Mutating a minibinder against a YceI-like protein

The target is a lipid/polyisoprenoid-binding YceI-like domain-containing protein from Cyclobacteriaceae. All structures and effects described here come from computer predictions of the interface, and none is measured.

Target sequence: MRIAWFFIGTFLLLSSTPIEELFVIKEKEIRVKGVTSIGRFECAYGSEKLSDTLFTGNIPKSKHLDFVIPVDRFGCGNFLLNRDFRATIKAEEFPTCKVTVRSLTRKRNMFVSDLDVNLAGKQLFLDDVVFRHETNKLIGEVDLSFEMLDLVPPKKLGGLIQVEDKLSLQIIMGM

Starting design: NNDDDDDGDDDHREEELFEAMMYYRWLRRELRKLEAELEEVEGEGGEERRRLEEEIRKRRRIKPKIERMIRRLLQ

This is the structural model for those sequences.
Amino acid sequence: MRIAWFFIGTFLLLSSTPIEELFVIKEKEIRVKGVTSIGRFECAYGSEKLSDTLFTGNIPKSKHLDFVIPVDRFGCGNFLLNRDFRATIKAEEFPTCKVTVRSLTRKRNMFVSDLDVNLAGKQLFLDDVVFRHETNKLIGEVDLSFEMLDLVPPKKLGGLIQVEDKLSLQIIMGM
Amino acid sequence: NNDDDDDGDDDHREEELFEAMMYYRWLRRELRKLEAELEEVEGEGGEERRRLEEEIRKRRRIKPKIERMIRRLLQ
């Protein structure tokens, strides 16, 4: 029984622990953007005073960050647009949408992420989504379409109002 | 006394008028925004300037069509 055994263990412990990047998410914002024949629309949901943890790397399922959003919490700027948005994405049948961050890998001043999106009853698996890292924010933008969601772009006023198939989903995580 | 059918037609017309008025207000707001953005882009021949001018032209084409619909629904 020799005292020399104490020195070996201490050295190895100091060198072996990488620090994972993590972010404390204090705010989240989801925006659905589209274009019509008379203007652009933007339907937004925001939540503040959060304390969620976002880990980098391949994230184990128990640590995935989920955004579960009641569809009636999206605001589109007026009553008519809110009503039309809810009808278009079938809010009575599918009253919530969900965004899950499955992975987040740093690449210089940005991150690359794999996301799951559930919207209007359609599950989308989106790989290699780029998030910009700006002061205290991670900002990602994803191209979607009505066709990807098995939806038909609405027409109003006898076709004078036409909605383009292309949609944009913007995800903002504030730190 | 055959008011049942007439009441139904008046309700649809009133709802169509409300929707046309709401979309008309939105169109006019969008035009004001685009025209303000165009004034801030003072350079000639830029891609942003051409994009804004095309978007304005599209809305200006639709505006009188909505106005005619509103006039018909008001009579």

The 75-residue binder meets the target with two helices. On the first, Glu15 and Glu19 form salt bridges with target Arg83, while Met22 rests on target Asn78 and Leu80. Binder Tyr23 lies among target Ile38, Leu80, Lys156, Leu157 and Ile161 and hydrogen-bonds to Asp84. Farther along, binder Trp26, Leu27 and Glu30 cover the target stretch around Ile38 and Gly39, and Glu37 pairs with target Arg40. On the second helix, Arg59 and Ile62 touch target Ile38, while Lys65 and Met69 reach the target loop bearing Leu157 and Leu160.

Each round mutates the best design so far, called the template, and is compared with it.

1. With R59W, the modelled complex seems more loosely bound. Arg59, on the binder's second helix, lies against target Ile38. Tryptophan keeps that contact, hydrogen-bonds to the Ile38 backbone and reaches target Gly39. However, binder Tyr23 loses Ile38, and Trp26 loses target Gly39 and Phe41. The bulky ring may gain its contacts by displacing the first helix. The starting design remains the template.

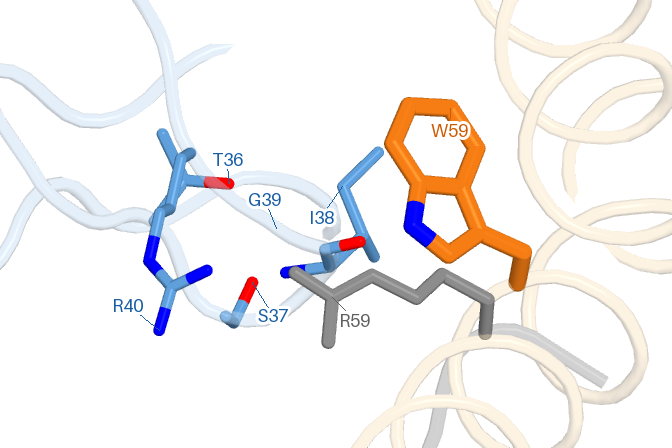
R59W near target Ile38 and Gly39, with the old side chain in gray, the new one in orange and target residues in blue. These views use one predicted model apiece and draw its polar contacts as dashes; only those that persist from model to model count as bonds in the text.

2. Predicted binding to the target under L34F is preserved. Leu34, on the first helix, only grazes target Arg40, whereas phenylalanine settles against it. Binder Glu30 also gains a hydrogen bond to the Arg40 backbone, and binder Phe18 meets target Phe79. There seems to be room for a ring, but the added contacts bring no clear benefit, and the mutation is set aside.

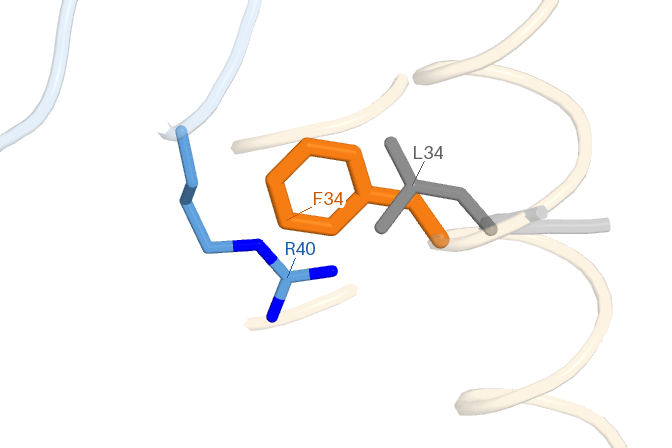
L34F beside target Arg40.

3. If E37H is made, binding to the target is likely to be comparable. Binder Glu37 forms a salt bridge with target Arg40, while histidine makes no lasting contact. The bridge thus appears dispensable in this template, perhaps because water competes well for exposed charges. Glu37 stays.

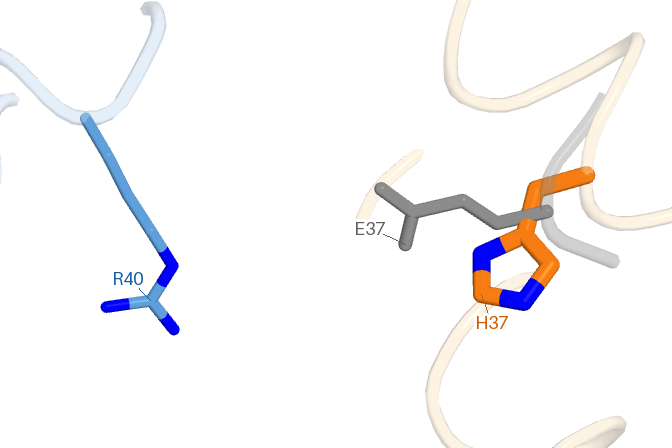
E37H with target Arg40.

4. With Y23E+E37R, the complex is predicted to be more loosely bound. Binder Glu23 retains much of the tyrosine's packing and pairs with target Lys156, but the hydrogen bond to target Asp84 gives way to two neighboring negative charges. Binder Arg37 loses the bridge to target Arg40. Either mutation could be responsible, and neither is kept.

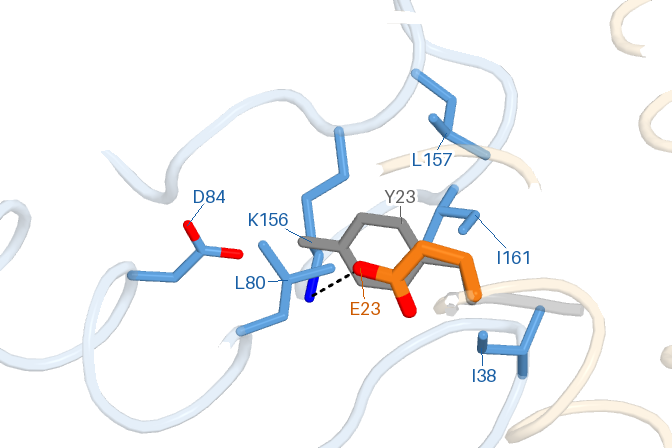
Y23E among target Ile38, Leu80, Asp84, Lys156, Leu157 and Ile161.

5. Predicted binding under Y23E+R59K is severely impaired. Binder Glu23 again sits near target Asp84 and pairs with Lys156, but of its hydrophobic partners only Leu157 remains. Binder Lys59 trades packing on target Ile38 for a hydrogen bond to its backbone, and Trp26 loses target Ile38, Gly39 and Phe41. New polar bonds apparently cannot offset so much lost packing, although the two mutations cannot be separated. The template stands.

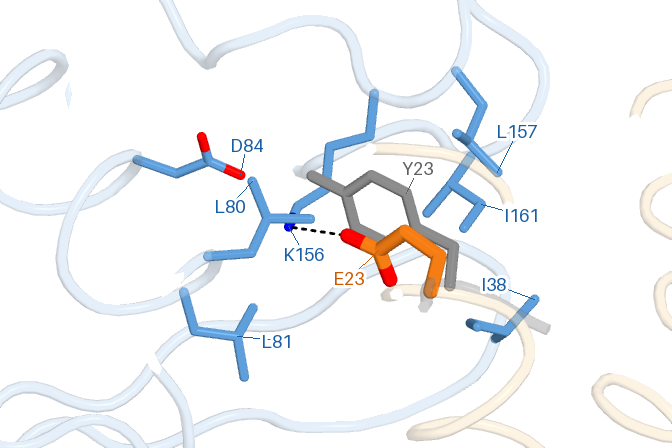
Y23E with target Ile38, Leu80, Asp84, Lys156 and Leu157.

6. If Y23K is made, binding is likely to be far poorer. The prediction finds no reliable placement for this variant, so its contacts cannot be described. Lysine might in principle pair with target Asp84, but it removes the ring and brings a positive charge toward hydrophobic residues and target Lys156. As a lone mutation, it points directly to the importance of binder Tyr23, which is retained.

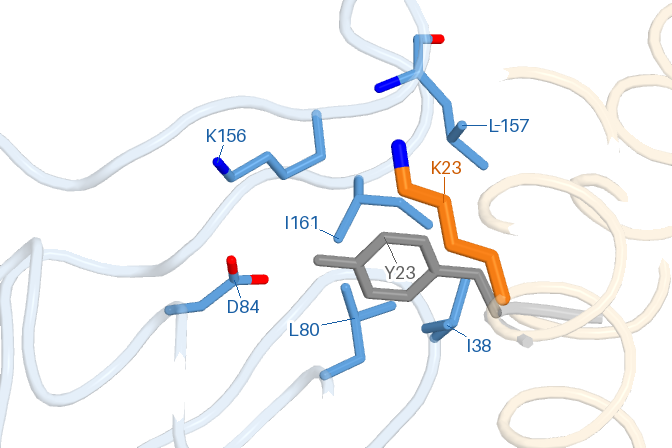
Y23K laid onto the earlier design's pose, near target Ile38, Leu80, Asp84 and Lys156.

7. With M22G+R59P, the modelled complex seems more tightly bound. On the first helix, glycine gives up nearly all of the methionine's contact with target Asn78 and Leu80. On the second, proline still lies against target Ile38, and binder Lys58 and Ile66 now reach target Ser37 and Leu157, respectively. Both new residues usually destabilize helices, but their small size may let the binder settle closer. Neither can take the credit alone, and the pair enters the template.

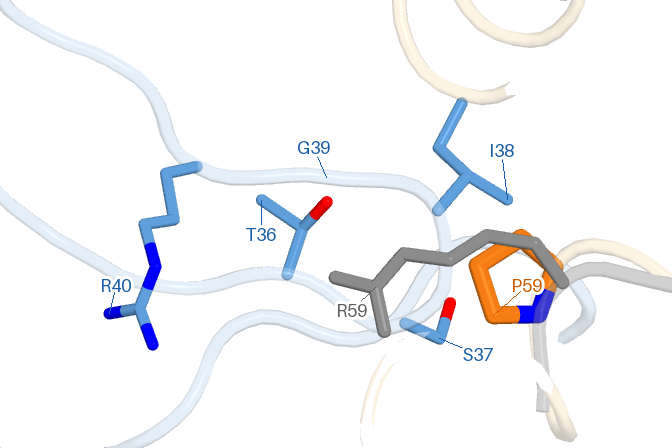
R59P beside target Ser37, Ile38 and Gly39.

8. Binding under L27V is predicted to be preserved. Valine, like leucine, presses against target Ile38 from the first helix, though neighboring Trp26 loses touch with target Gly39. A shorter hydrophobic side chain seems sufficient but offers no advantage, so Leu27 stays.

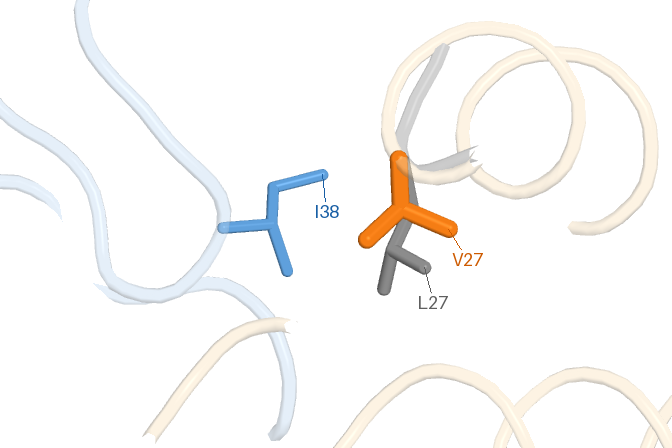
L27V against target Ile38.

9. If Y23M+E30F is made, binding is likely to be much poorer. Binder Met23 keeps target Leu157 and Ile161 but loses Ile38, Leu80, Lys156 and the hydrogen bond to Asp84. Binder Phe30 touches target Gly39, as glutamate does. Binder Glu19 also loses its bridge to target Arg83, and Leu27 leaves target Ile38. Hydrophobicity alone may be insufficient at position 23, though Phe30 could share the blame. Both mutations are dropped.

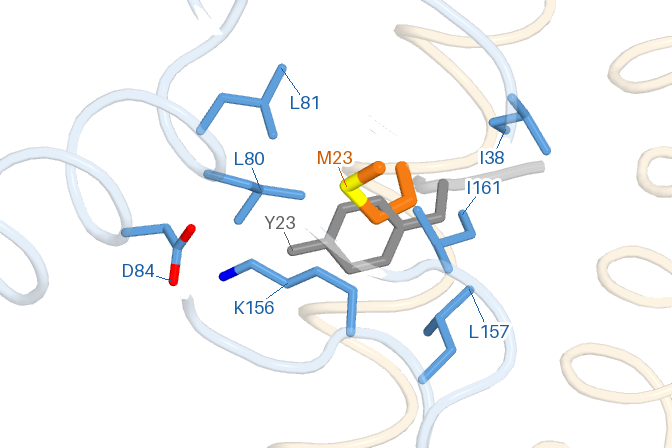
Y23M among target Ile38, Leu80, Asp84, Leu157 and Ile161.

10. With E55M, the complex is predicted to be more tightly bound. In the template, Glu55 on the second helix forms a salt bridge with target Arg40. Methionine packs against that arginine instead, and binder Glu30 takes up a salt bridge with it. Binder Leu34 also closes on Arg40, while the like charge of binder Arg51 is no longer nearby. Arginine has a hydrocarbon stem and a charged tip, and this arrangement plausibly suits both. E55M joins the template.

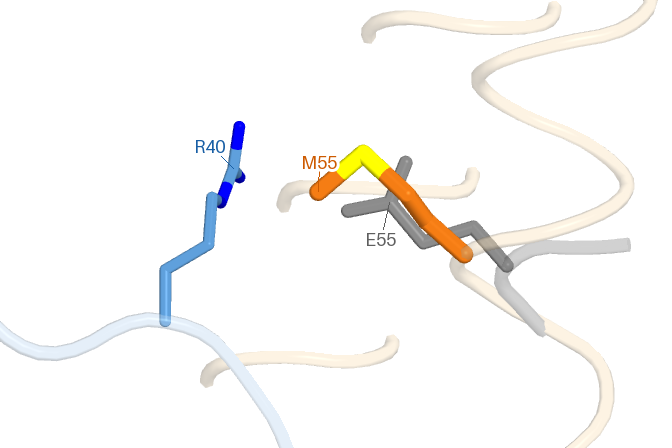
E55M beside target Arg40.

11. Predicted binding under Y23H+E37L is greatly impaired. Binder His23 has a smaller ring than tyrosine and holds only target Leu157 and Ile161, with no hydrogen bond to Asp84. Binder Leu37 cannot pair with target Arg40, and binder Glu30 and Leu34 lose that residue too. Since two regions suffer together, the loss cannot be assigned to one mutation. The template is unchanged.

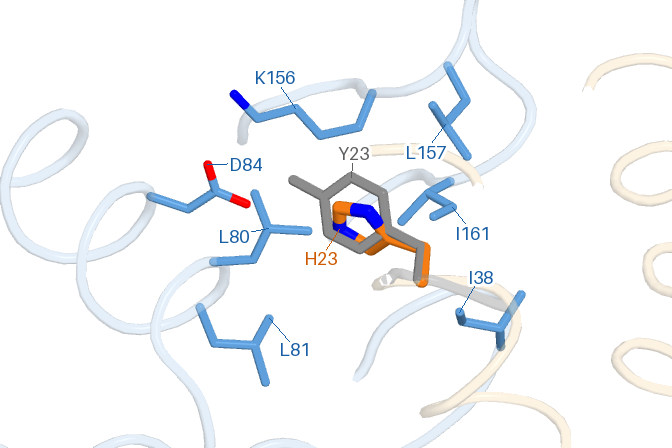
Y23H with target Ile38, Leu80, Asp84, Leu157 and Ile161.

12. If E37R is made, binding is likely to be poorer. Binder Arg37 makes no stable target contact, Glu30 and Leu34 again part from target Arg40, and binder Glu19 comes near the like charge of target Asp84. Histidine breaks the same salt bridge without cost in round 3, so the penalty may come from adding a positive charge near Arg40, or from disturbing contacts that the earlier template lacks. Glu37 is kept.

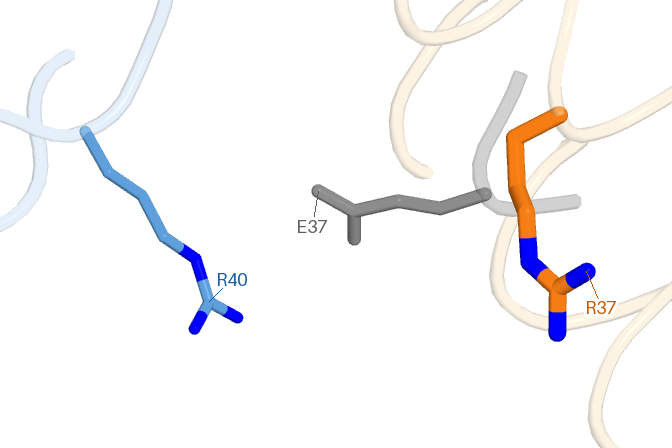
E37R with target Arg40.

13. With W26F, the modelled complex seems more tightly bound. In the template, binder Trp26 touches target Ile38, Gly39, Arg40, Phe41 and Leu81. Phenylalanine retains only Ile38, Gly39 and Leu81, so the contacts do not explain the gain. The smaller ring may simply fit more comfortably between the target's strand and helix. W26F is carried forward.

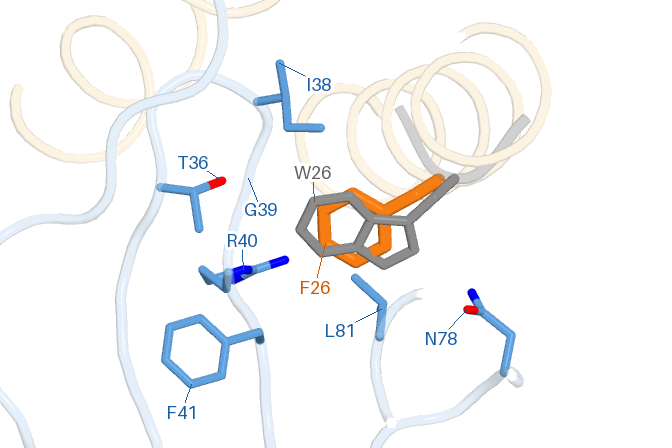
W26F among target Ile38, Gly39, Arg40, Phe41 and Leu81.

14. Binding under Y23Q+E30S is predicted to be sharply impaired. Binder Gln23 touches target Ile38, Leu157 and Ile161 but loses Leu80, Lys156 and the hydrogen bond to Asp84. Binder Ser30, short and uncharged, only brushes the target and gives up the salt bridge with Arg40, which binder Leu34 also leaves. Both changes plausibly contribute, and neither is adopted.

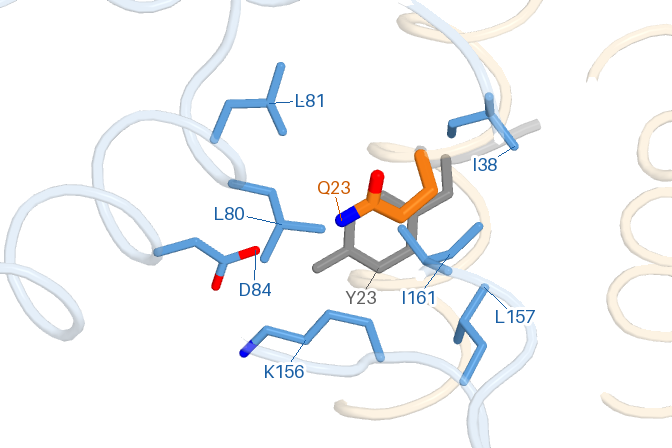
Y23Q among target Ile38, Leu80, Asp84, Lys156, Leu157 and Ile161.

15. If K58R is made, binding is likely to be comparable. Both side chains are long and positively charged, and both lean from the second helix onto target Ser37. The exchange adds no new partner, and Lys58 stays.

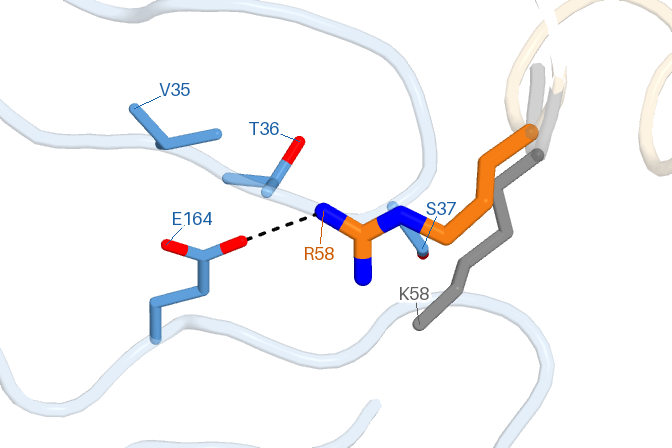
K58R near target Val35, Thr36, Ser37 and Glu164.

16. With R29A, the modelled complex seems just as tightly bound. Neither arginine nor alanine at this first-helix position makes sustained contact with the target, which probably explains the indifference. Neighboring Glu30 gains a hydrogen bond to the backbone of target Arg40, without evident benefit. The mutation is not kept.

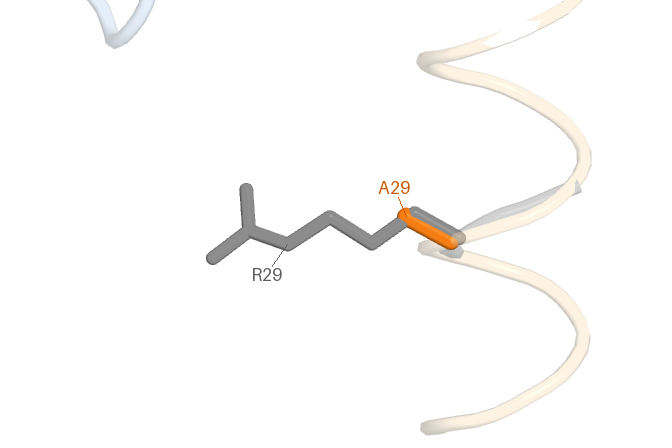
R29A, with no target residue close enough to be drawn.

The best design is the template from round 13, carrying M22G+W26F+E55M+R59P. It is predicted to bind far better than the starting design, and its interface is modelled with confidence.

Final design: NNDDDDDGDDDHREEELFEAMGYYRFLRRELRKLEAELEEVEGEGGEERRRLEEMIRKPRRIKPKIERMIRRLLQ

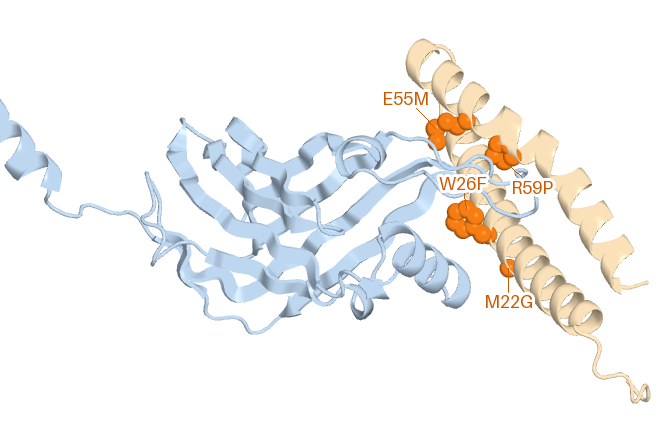
The whole final complex, with the target in pale blue, the binder in pale orange and side chains that differ from the start as orange spheres.

Above all, the predictions favor tyrosine at binder position 23, where it spans target Ile38, Leu80, Leu157 and Ile161 and hydrogen-bonds to Asp84. Every variant lacking it fares worse, although only lysine is tested alone. Around target Ile38, they favor moderately sized nonpolar side chains: phenylalanine over tryptophan at binder position 26, leucine or valine at 27, and proline at 59, whose benefit is seen only together with glycine at 22.

At target Arg40, the favored arrangement combines packing from binder Met55 and Leu34 with negative charge from Glu30 and Glu37, though the Glu37 bridge is dispensable in the starting design. Binder Glu15 and Glu19 pair with target Arg83, and Ala20, Lys65, Ile66 and Met69 cover the target's Leu157 and Leu160 loop, but these positions are untested. Binder positions 29, 34 and 58 tolerate the substitutions tried. The predictions argue against replacing Tyr23, putting tryptophan at 59 or placing arginine at 37, and against assuming that more contacts mean tighter binding.